The starting design is a 93-residue minibinder that rests its third and fourth helices against a mostly helical surface of its target, a DUF465 domain-containing protein from Cellvibrionaceae. All structures and outcomes described here are computed predictions, plausible but untested by experiment.

Target sequence: MTRPNHAFSASLKGTEQLREKLIGEITRFERQLDALKASDEPVDFSMMQTYKELIHSRRDMLAQLPASF

Starting design: PTEKQIKLLEDVFEEERKAKKDPENIDKYFEELEGKVSAEEAIALAVLLRPLIKEAEKDPGNKKLLKEYRDALDFLIAYDKFLDRQRVKKALS

Modelled complex:
Amino acid sequence: MTRPNHAFSASLKGTEQLREKLIGEITRFERQLDALKASDEPVDFSMMQTYKELIHSRRDMLAQLPASF
Amino acid sequence: PTEKQIKLLEDVFEEERKAKKDPENIDKYFEELEGKVSAEEAIALAVLLRPLIKEAEKDPGNKKLLKEYRDALDFLIAYDKFLDRQRVKKALS
């Protein structure tokens, strides 16, 4: 599978930088979500819901970026 | 919460109130907020609102306050999505 295609080559660098940043944000949010789940305190669905929404948003954005083909 | 975060949250409340009266132009209010609250500050405020909502829920007399916090949280999540759309648009331009 070739990595670049003609439609995306001009924006590939900007797209890869954004992809890396989005993955890092998802990783950070997943760590916060895991900390909430691991807490001995009662889990607040609203607190977990915020991190889930942020993760979902970033995954949707990743799906919009040109993928390796 | 820090004094800066309280001030930023007040900016969020103001823009949300404007947007609520003019929901057809919500992106206008996100653009106004963009000059006042950064992407990272918006995330921090959204996280901050969760314990505030939890504390306010303990007292049934806080219904108005709860609505304000929940509406601000919803607005911040929508603002985060707006900023994400702008980042994708820029990366693809």
């Amino acid at each position: 599978m070739t990595r670049p295609n003609h439609a995306f080559s001009a924006s590939l660098k900007g797209t890869e930088q954004l992809r890396e940043k989005l993955i890092g944000e998802i990783t950070r949010f997943e760590r916060q979500l895991d900390a909430l789940k691991a807490s001995d305190e009662p889990v607040d669905f609203s607190m977990m819901q915020t991190y889930k929404e942020l993760i979902h948003s970033r995954r949707d954005m990743l799906a919009q970026l040109p993928a390796s083909f | 919460p820090t004094e800066k975060q309280i001030k930023l949250l007040e900016d969020v409340f103001e823009e949300e109130r404007k947007a609520k009266k003019d929901p057809e132009n919500i992106d206008k209010y996100f653009e106004e907020l963009e000059g006042k609250v950064s992407a990272e500050e918006a995330i921090a405020l959204a996280v901050l609102l969760r314990p505030l909502i939890k504390e306010a829920e303990k007292d049934p007399g806080n219904k108005k306050l709860l609505k304000e916090y929940r509406d601000a949280l919803d607005f911040l999540i929508a603002y985060d999505k707006f900023l994400d759309r702008q980042r994708v648009k820029k990366a693809l331009s």

On binder helix 3, E40 forms a salt bridge with target R28 while lying near the like-charged E25. Binder I43 and V47 lean on the target's aromatic F29 and Y51, respectively, and binder R50 stretches across target S46, M47 and T50. On helix 4, the acidic D80 and D84 both pair with target R58, and binder R87 pairs with target E25. The helix ends in a nonpolar stretch, where V88, A91 and L92 meet target M61, L18 and P66, respectively. This design is the first running best.

## Round 1: A91L

The A91L swap reduces predicted binding. The original alanine, near the end of helix 4, sits against target L18, whereas the leucine variant cannot be placed reliably on the target. A larger, branched side chain may be hard to fit here.

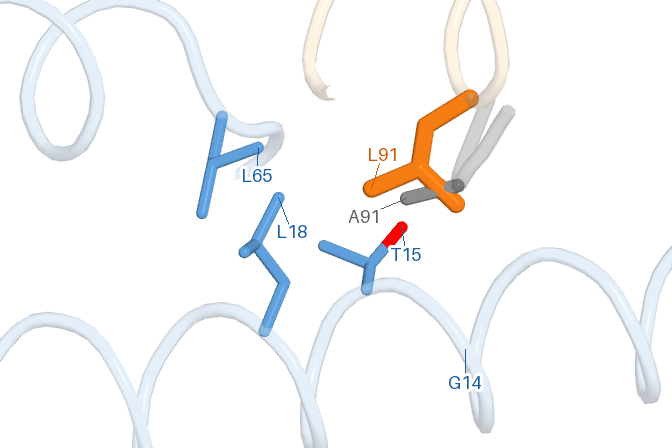
A91L beside target G14, T15, L18 and L65, with the old side chain in gray, the new one in orange and target residues in blue. In every panel, a dashed line is a polar contact in that particular model; the text counts only contacts that most of the models share.

## Round 2: R87M

With R87M, predicted affinity is much lower. The arginine on helix 4 touches target L18 and forms a salt bridge with target E25, despite lying near the positive R58. Methionine offers a long side chain without the charge, and the variant has no dependable binding position. In this design, the positive charge may help both by pairing with E25 and by offsetting the binder's nearby D84.

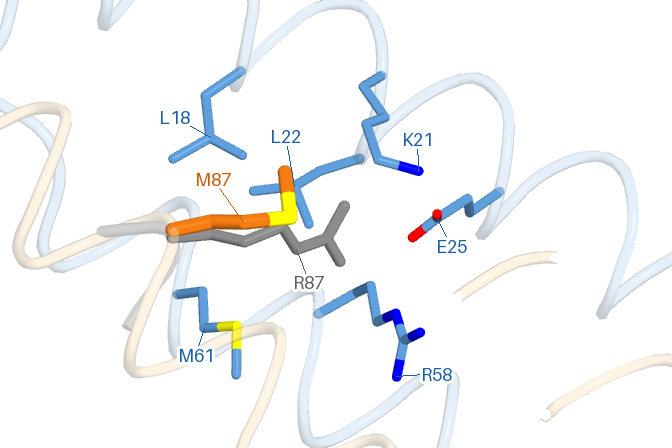
R87M among target L18, K21, E25 and R58.

## Round 3: D80L

D80L is computed to be strongly unfavorable. The aspartate on helix 4 lies against target L54 and pairs with target R58. Leucine could in principle suit L54, but it cannot compensate the arginine's charge, which may be why the modelled complex becomes uncertain.

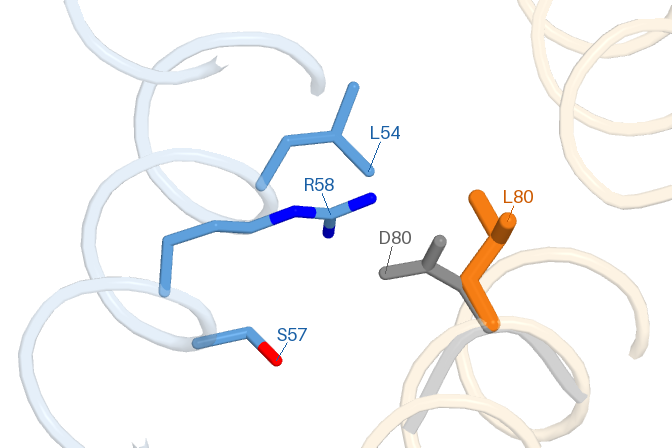
D80L laid onto the earlier design's pose, with target L54, S57 and R58.

## Round 4: R50I + K54R + K81H

The R50I + K54R + K81H variant is predicted to bind far worse. Binder R50, on helix 3, hydrogen-bonds to target T50 and the backbone of S46, which an isoleucine side chain cannot do. Binder K54 on the same helix has no lasting partner, and K81 on helix 4 only grazes target S57. Losing the hydrogen bonds is a plausible cause, but the variant's placement is unreliable and the swaps cannot be separated.

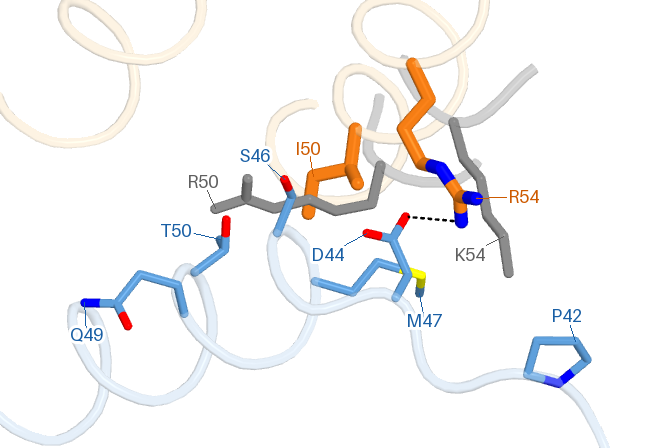
R50I + K54R near target D44, S46, M47 and T50.

## Round 5: L73F + K81R + A91G

Predicted binding is sharply reduced by L73F + K81R + A91G, all on helix 4. Beforehand, L73 and K81 just brush target T50 and S57, respectively, while A91 contacts target L18. Afterward, no clear binding arrangement emerges. Glycine removes the contacting methyl group and tends to loosen helices, and phenylalanine adds bulk, but no single swap can be blamed.

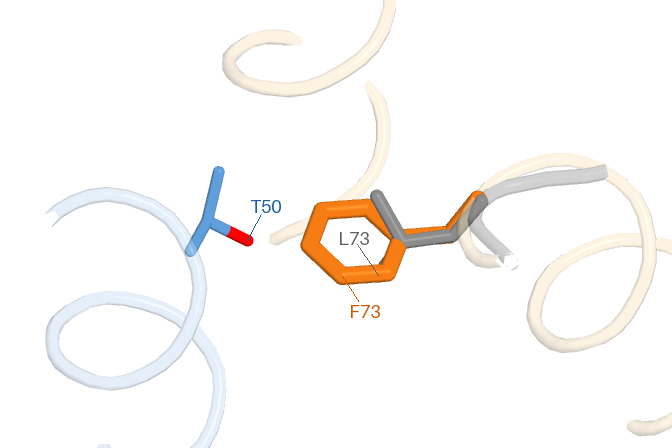
L73F superimposed on the earlier design's pose, beside target T50.

## Round 6: I6K

I6K greatly improves predicted binding and becomes the running best. Position 6 is on helix 1, where neither isoleucine nor lysine keeps in contact with the target. Elsewhere, the backbone of binder A46 gains a hydrogen bond to target T50, binder V47 gains contact with target M47 and T50, and binder D80 loses its packing against target L54. The effect appears indirect, and the contacts do not show how it arises.

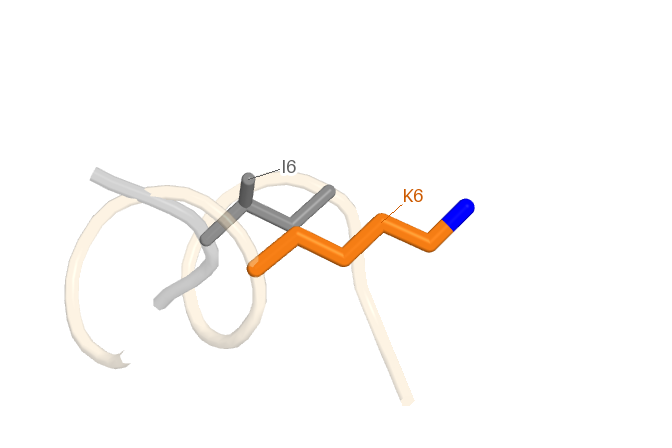
I6K, with no target residue close enough to be drawn.

## Round 7: S93Q

Predicted binding is essentially unchanged by S93Q, and the swap is not kept. The serine at the binder's C-terminus only skims target S11, and glutamine finds no regular partner, so there seems little to gain or lose.

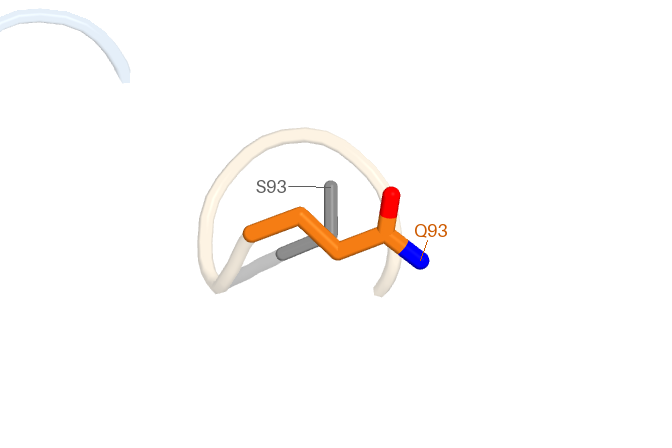
S93Q, with no target residue within drawing range.

## Round 8: R87E

R87E makes predicted affinity much lower. In the running best, this arginine lies against target L18 and M61 and pairs with target E25, but with glutamate the binder's position is unresolved. The reversal lines up the binder's D80, D84 and E87 on one face of helix 4, which may concentrate too much negative charge near target E25.

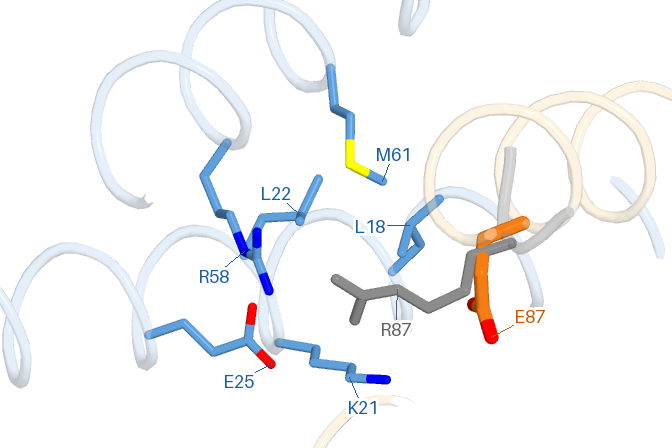
R87E with target L18, K21, E25, R58 and M61.

## Round 9: E40N + K81E + V88A

Together, E40N + K81E + V88A are computed to be highly unfavorable. Asparagine gives up the charge with which binder E40 pairs with target R28, and alanine shortens the side chain resting on target M61. Binder K81 has no persistent contact, though its reversal makes helix 4 more acidic. Any of these could contribute, and there is no trustworthy model of the complex to decide among them.

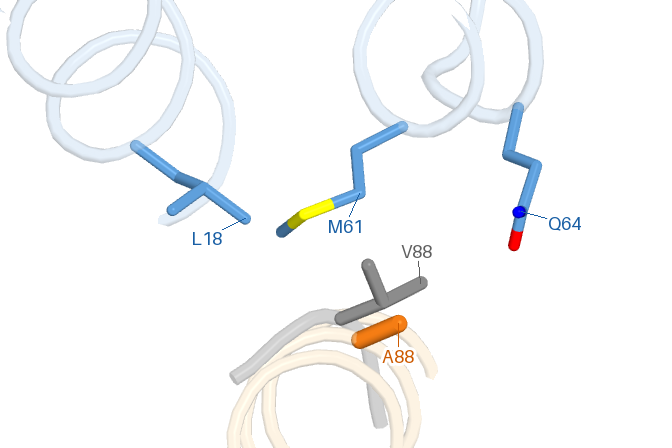
V88A overlaid on the earlier design's pose, with target L18, M61 and Q64.

## Round 10: D84L

The D84L variant is predicted to bind far better, so the running best now carries I6K + D84L. The aspartate on helix 4 hydrogen-bonds to target S57, pairs with R58 and touches M61. Leucine instead packs against target S57 and R58. Farther along, binder V88 gains contact with target L18 and L65, and the backbone of binder L92 hydrogen-bonds to target S11.

Burying a carboxylate costs it favorable contact with water. Leucine probably avoids that cost while covering the hydrocarbon part of target R58, whose charge still has a partner in binder D80.

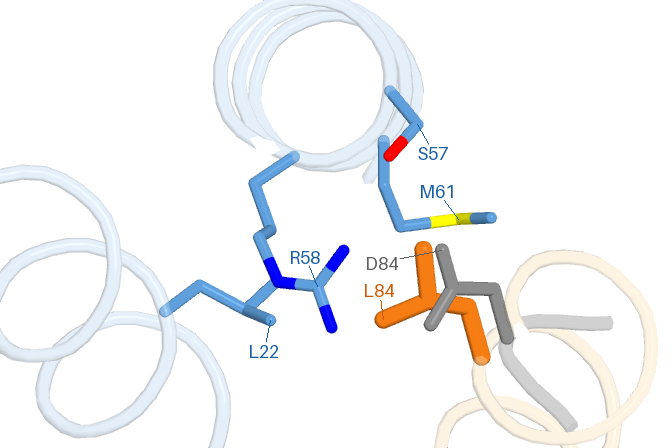
D84L against target L22, S57, R58 and M61.

## Round 11: A46S

A46S is computed to be about neutral and is not carried forward. This helix 3 residue hydrogen-bonds to target T50 through its backbone both before and after the swap. The added hydroxyl makes no new contact, which fits the lack of effect.

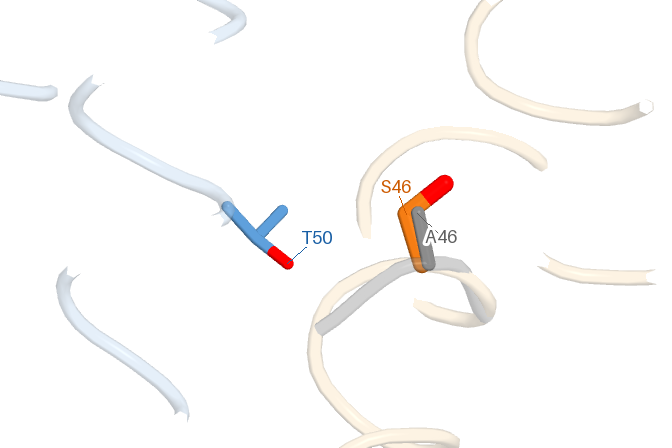
A46S next to target T50.

## Round 12: D80W

Predicted binding is greatly reduced with D80W. In the running best, binder D80 again touches target L54 and retains its salt bridge to target R58, whereas the tryptophan variant has no well-defined fit. The large ring may crowd the site, but the similar result with leucine suggests that losing the negative charge is the shared problem.

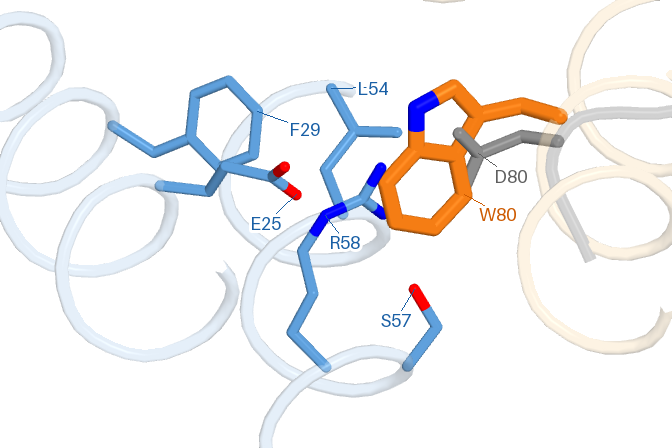
D80W placed on the earlier design's pose, with target F29, L54, S57 and R58.

## Round 13: R87E

Made on the I6K + D84L design, R87E leaves predicted binding about unchanged and is not adopted. Glutamate keeps the contact with target L18 and trades the salt bridge to target E25 for one to K21. The backbone hydrogen bonds from binder A46 and L92 disappear, and binder E40 comes near the like-charged target E25.

The same swap is computed to be very unfavorable in round 8, and the two backgrounds differ only by D84L. Removing that neighboring acid plausibly lets the helix accept a negative charge at 87.

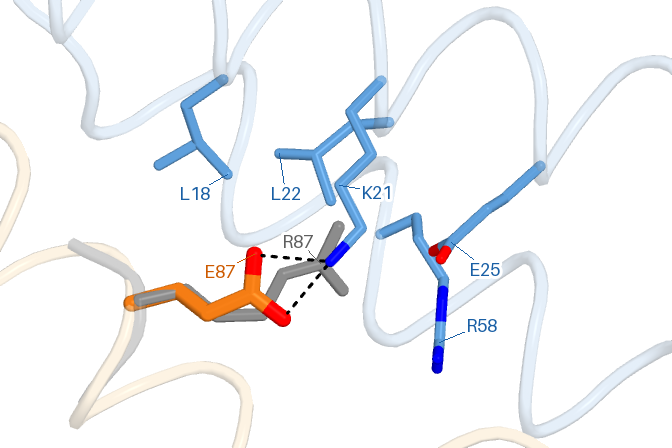
R87E alongside target L18, K21, L22, E25 and R58.

## Round 14: P51K

With P51K, the design is predicted to bind much worse. The proline on helix 3 contacts target V43 and M47, while lysine retains only M47. Binder A46 and V47 also lose their contacts with target T50. A compact, nonpolar ring may suit this patch better than a flexible, charged chain, and it may also shape the helix so that its neighbors reach the target.

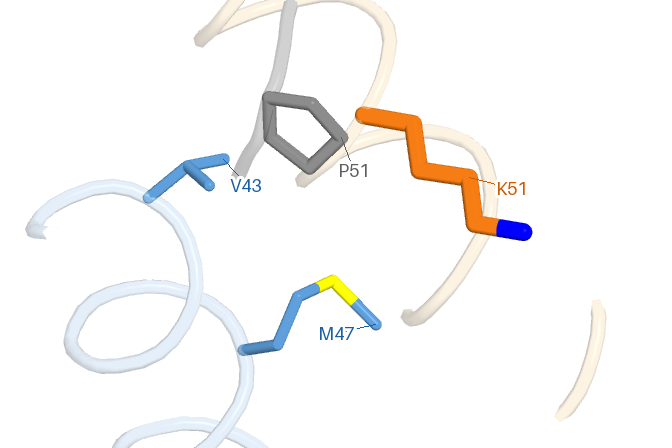
P51K beside target V43 and M47.

## Round 15: V47Y + R50T + A91H

Predicted affinity is far lower for V47Y + R50T + A91H. On helix 3, valine 47 touches target M47, T50 and Y51, but tyrosine keeps only Y51. Threonine at binder position 50 holds on to target M47 while losing target S46 and the hydrogen bond to target T50. On helix 4, histidine meets target G14 and L18 as alanine does.

Binder K81 gains contact with target S57, but binder P51 leaves target M47, and the backbone hydrogen bonds from binder A46 and L92 are lost. The pattern suggests a poorly seated helix 3, without singling out one swap.

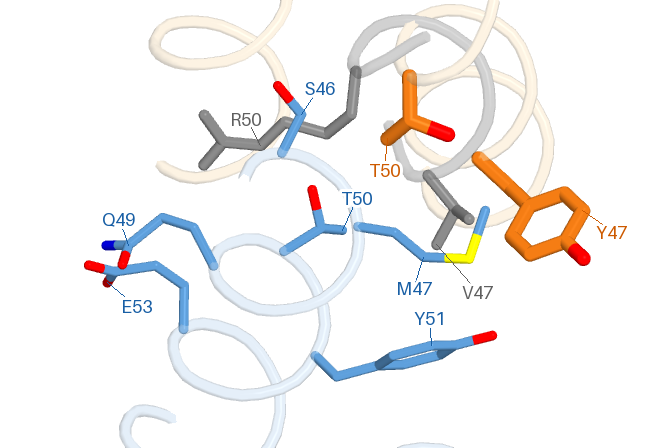
V47Y + R50T facing target S46, M47, T50 and Y51.

## Round 16: D80R + R87K + V88E

D80R + R87K + V88E is computed to be very unfavorable. The first swap turns the partner of target R58 into a like charge, the second alters the side chain pairing with target E25, and the third puts an acid where valine meets the target's nonpolar L18, M61 and L65. The first and third look most disruptive, but this is a chemical inference, since the variant does not settle convincingly on the target.

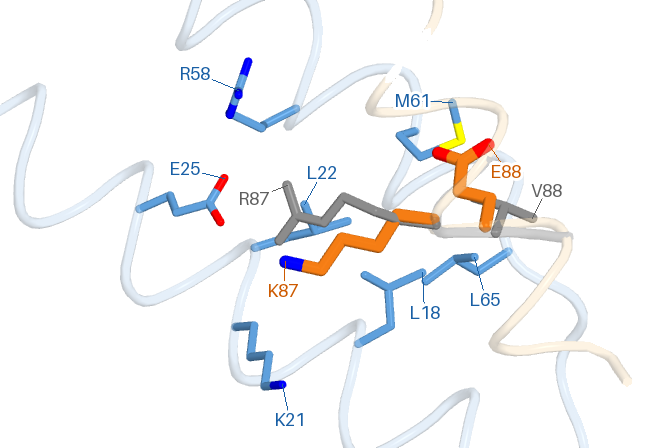
R87K + V88E laid onto the earlier design's pose, with target L18, E25, M61 and L65.

## Round 17: R50N + E68Q + R87E

Predicted binding is improved by R50N + E68Q + R87E, and all three swaps join the running best. On helix 3, asparagine preserves the arginine's packing against target S46 and M47 and its hydrogen bond to target T50, and adds a hydrogen bond to S46. On helix 4, position 68 has no regular target contact in either form, while E87 stays against target L18 and switches the salt bridge from target E25 to K21.

Binder A91 gains target T15, and binder E40 approaches target E25. Binder I43 loses target L54, and binder A46 and V47 lose target T50. Since R87E alone is neutral in round 13, the short amide's fit to the target's serine and threonine is an appealing explanation, although E68Q or a joint effect cannot be excluded.

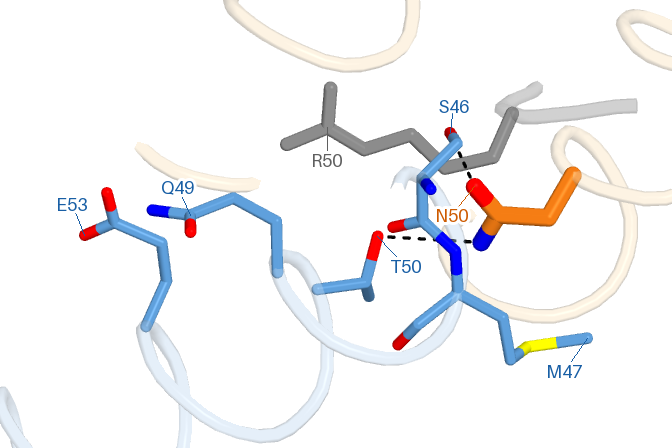
R50N with target S46, M47, Q49, T50 and E53.

## Round 18: K54M

K54M has no appreciable effect on predicted affinity and is not retained. The lysine on helix 3 makes only glancing contact with D44 in a target loop, and methionine lies more fully against it. A nonpolar side chain offers an aspartate little, which may explain why the extra contact brings no benefit.

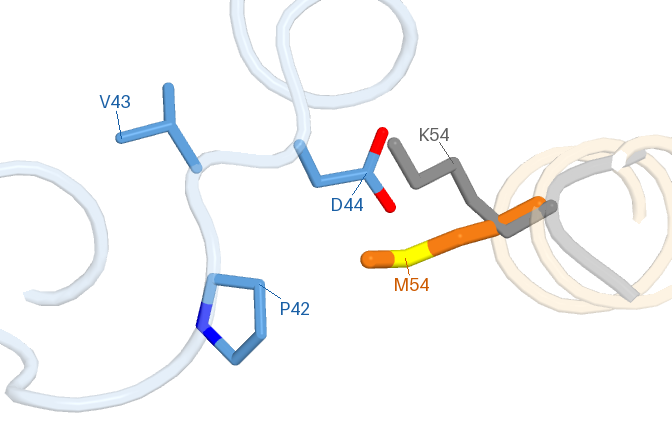
K54M near target P42, V43 and D44.

## Round 19: N50Y + P51L + D80Y

The N50Y + P51L + D80Y variant is predicted to bind far worse. Bulky tyrosines replace both the amide that hydrogen-bonds to target S46 and T50 and the acid that pairs with target R58. Leucine replaces a proline that now only brushes target M47. No reliable complex results, and although the outcome echoes the other swaps at binder position 80, the contributions cannot be separated.

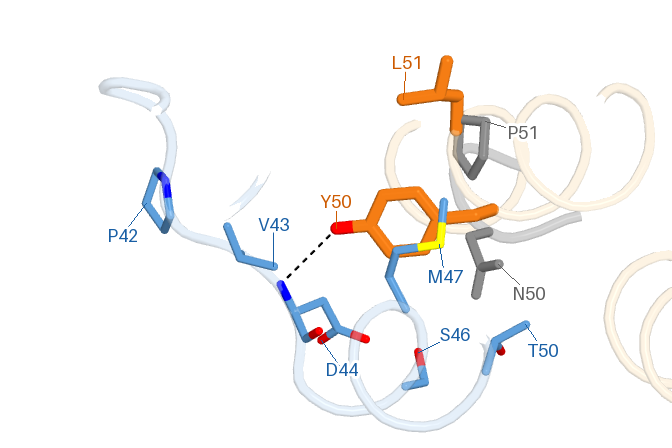
N50Y + P51L beside target V43, S46, M47 and T50.

## The final design

The overall best is the round 17 design, which carries I6K + R50N + E68Q + D84L + R87E. It is predicted to bind far better than the starting design, and its interface is modelled with confidence.

Final sequence: PTEKQKKLLEDVFEEERKAKKDPENIDKYFEELEGKVSAEEAIALAVLLNPLIKEAEKDPGNKKLLKQYRDALDFLIAYDKFLLRQEVKKALS

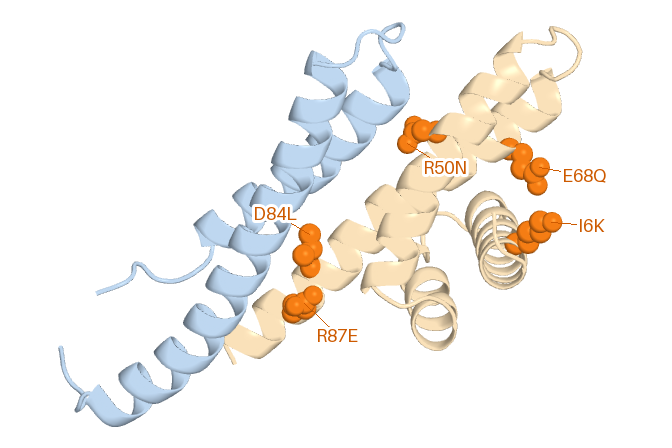
The whole final complex, with the target in pale blue, the binder in pale orange and side chains that differ from the start as orange spheres.

## What the target wants from a binder

On helix 4, the predictions favor an aspartate at 80 to pair with target R58, next to a leucine at 84 that covers target S57, R58 and M61. Nonpolar V88, a small A91 and L92 extend this face to target M61, T15 and P66, and binder I77 rests on target E53. With leucine at 84, position 87 accepts either arginine pairing with target E25 or glutamate pairing with target K21.

On helix 3, the favored design has E40 opposite target R28, aliphatic I43 and V47 against target F29, M47 and Y51, and a side chain at 50 that reaches target T50 with a hydrogen bond, as asparagine and arginine do. Away from the interface, lysine is strongly preferred to isoleucine at position 6, for reasons that remain unclear.

The predictions argue against removing the acid at binder position 80, replacing P51 with lysine, enlarging A91 to leucine, or giving up R87 while D84 is present. Hydrophobic residues at 50, tyrosine at 47, and alanine or glutamate at 88 also look unfavorable, though that evidence comes only from combined swaps.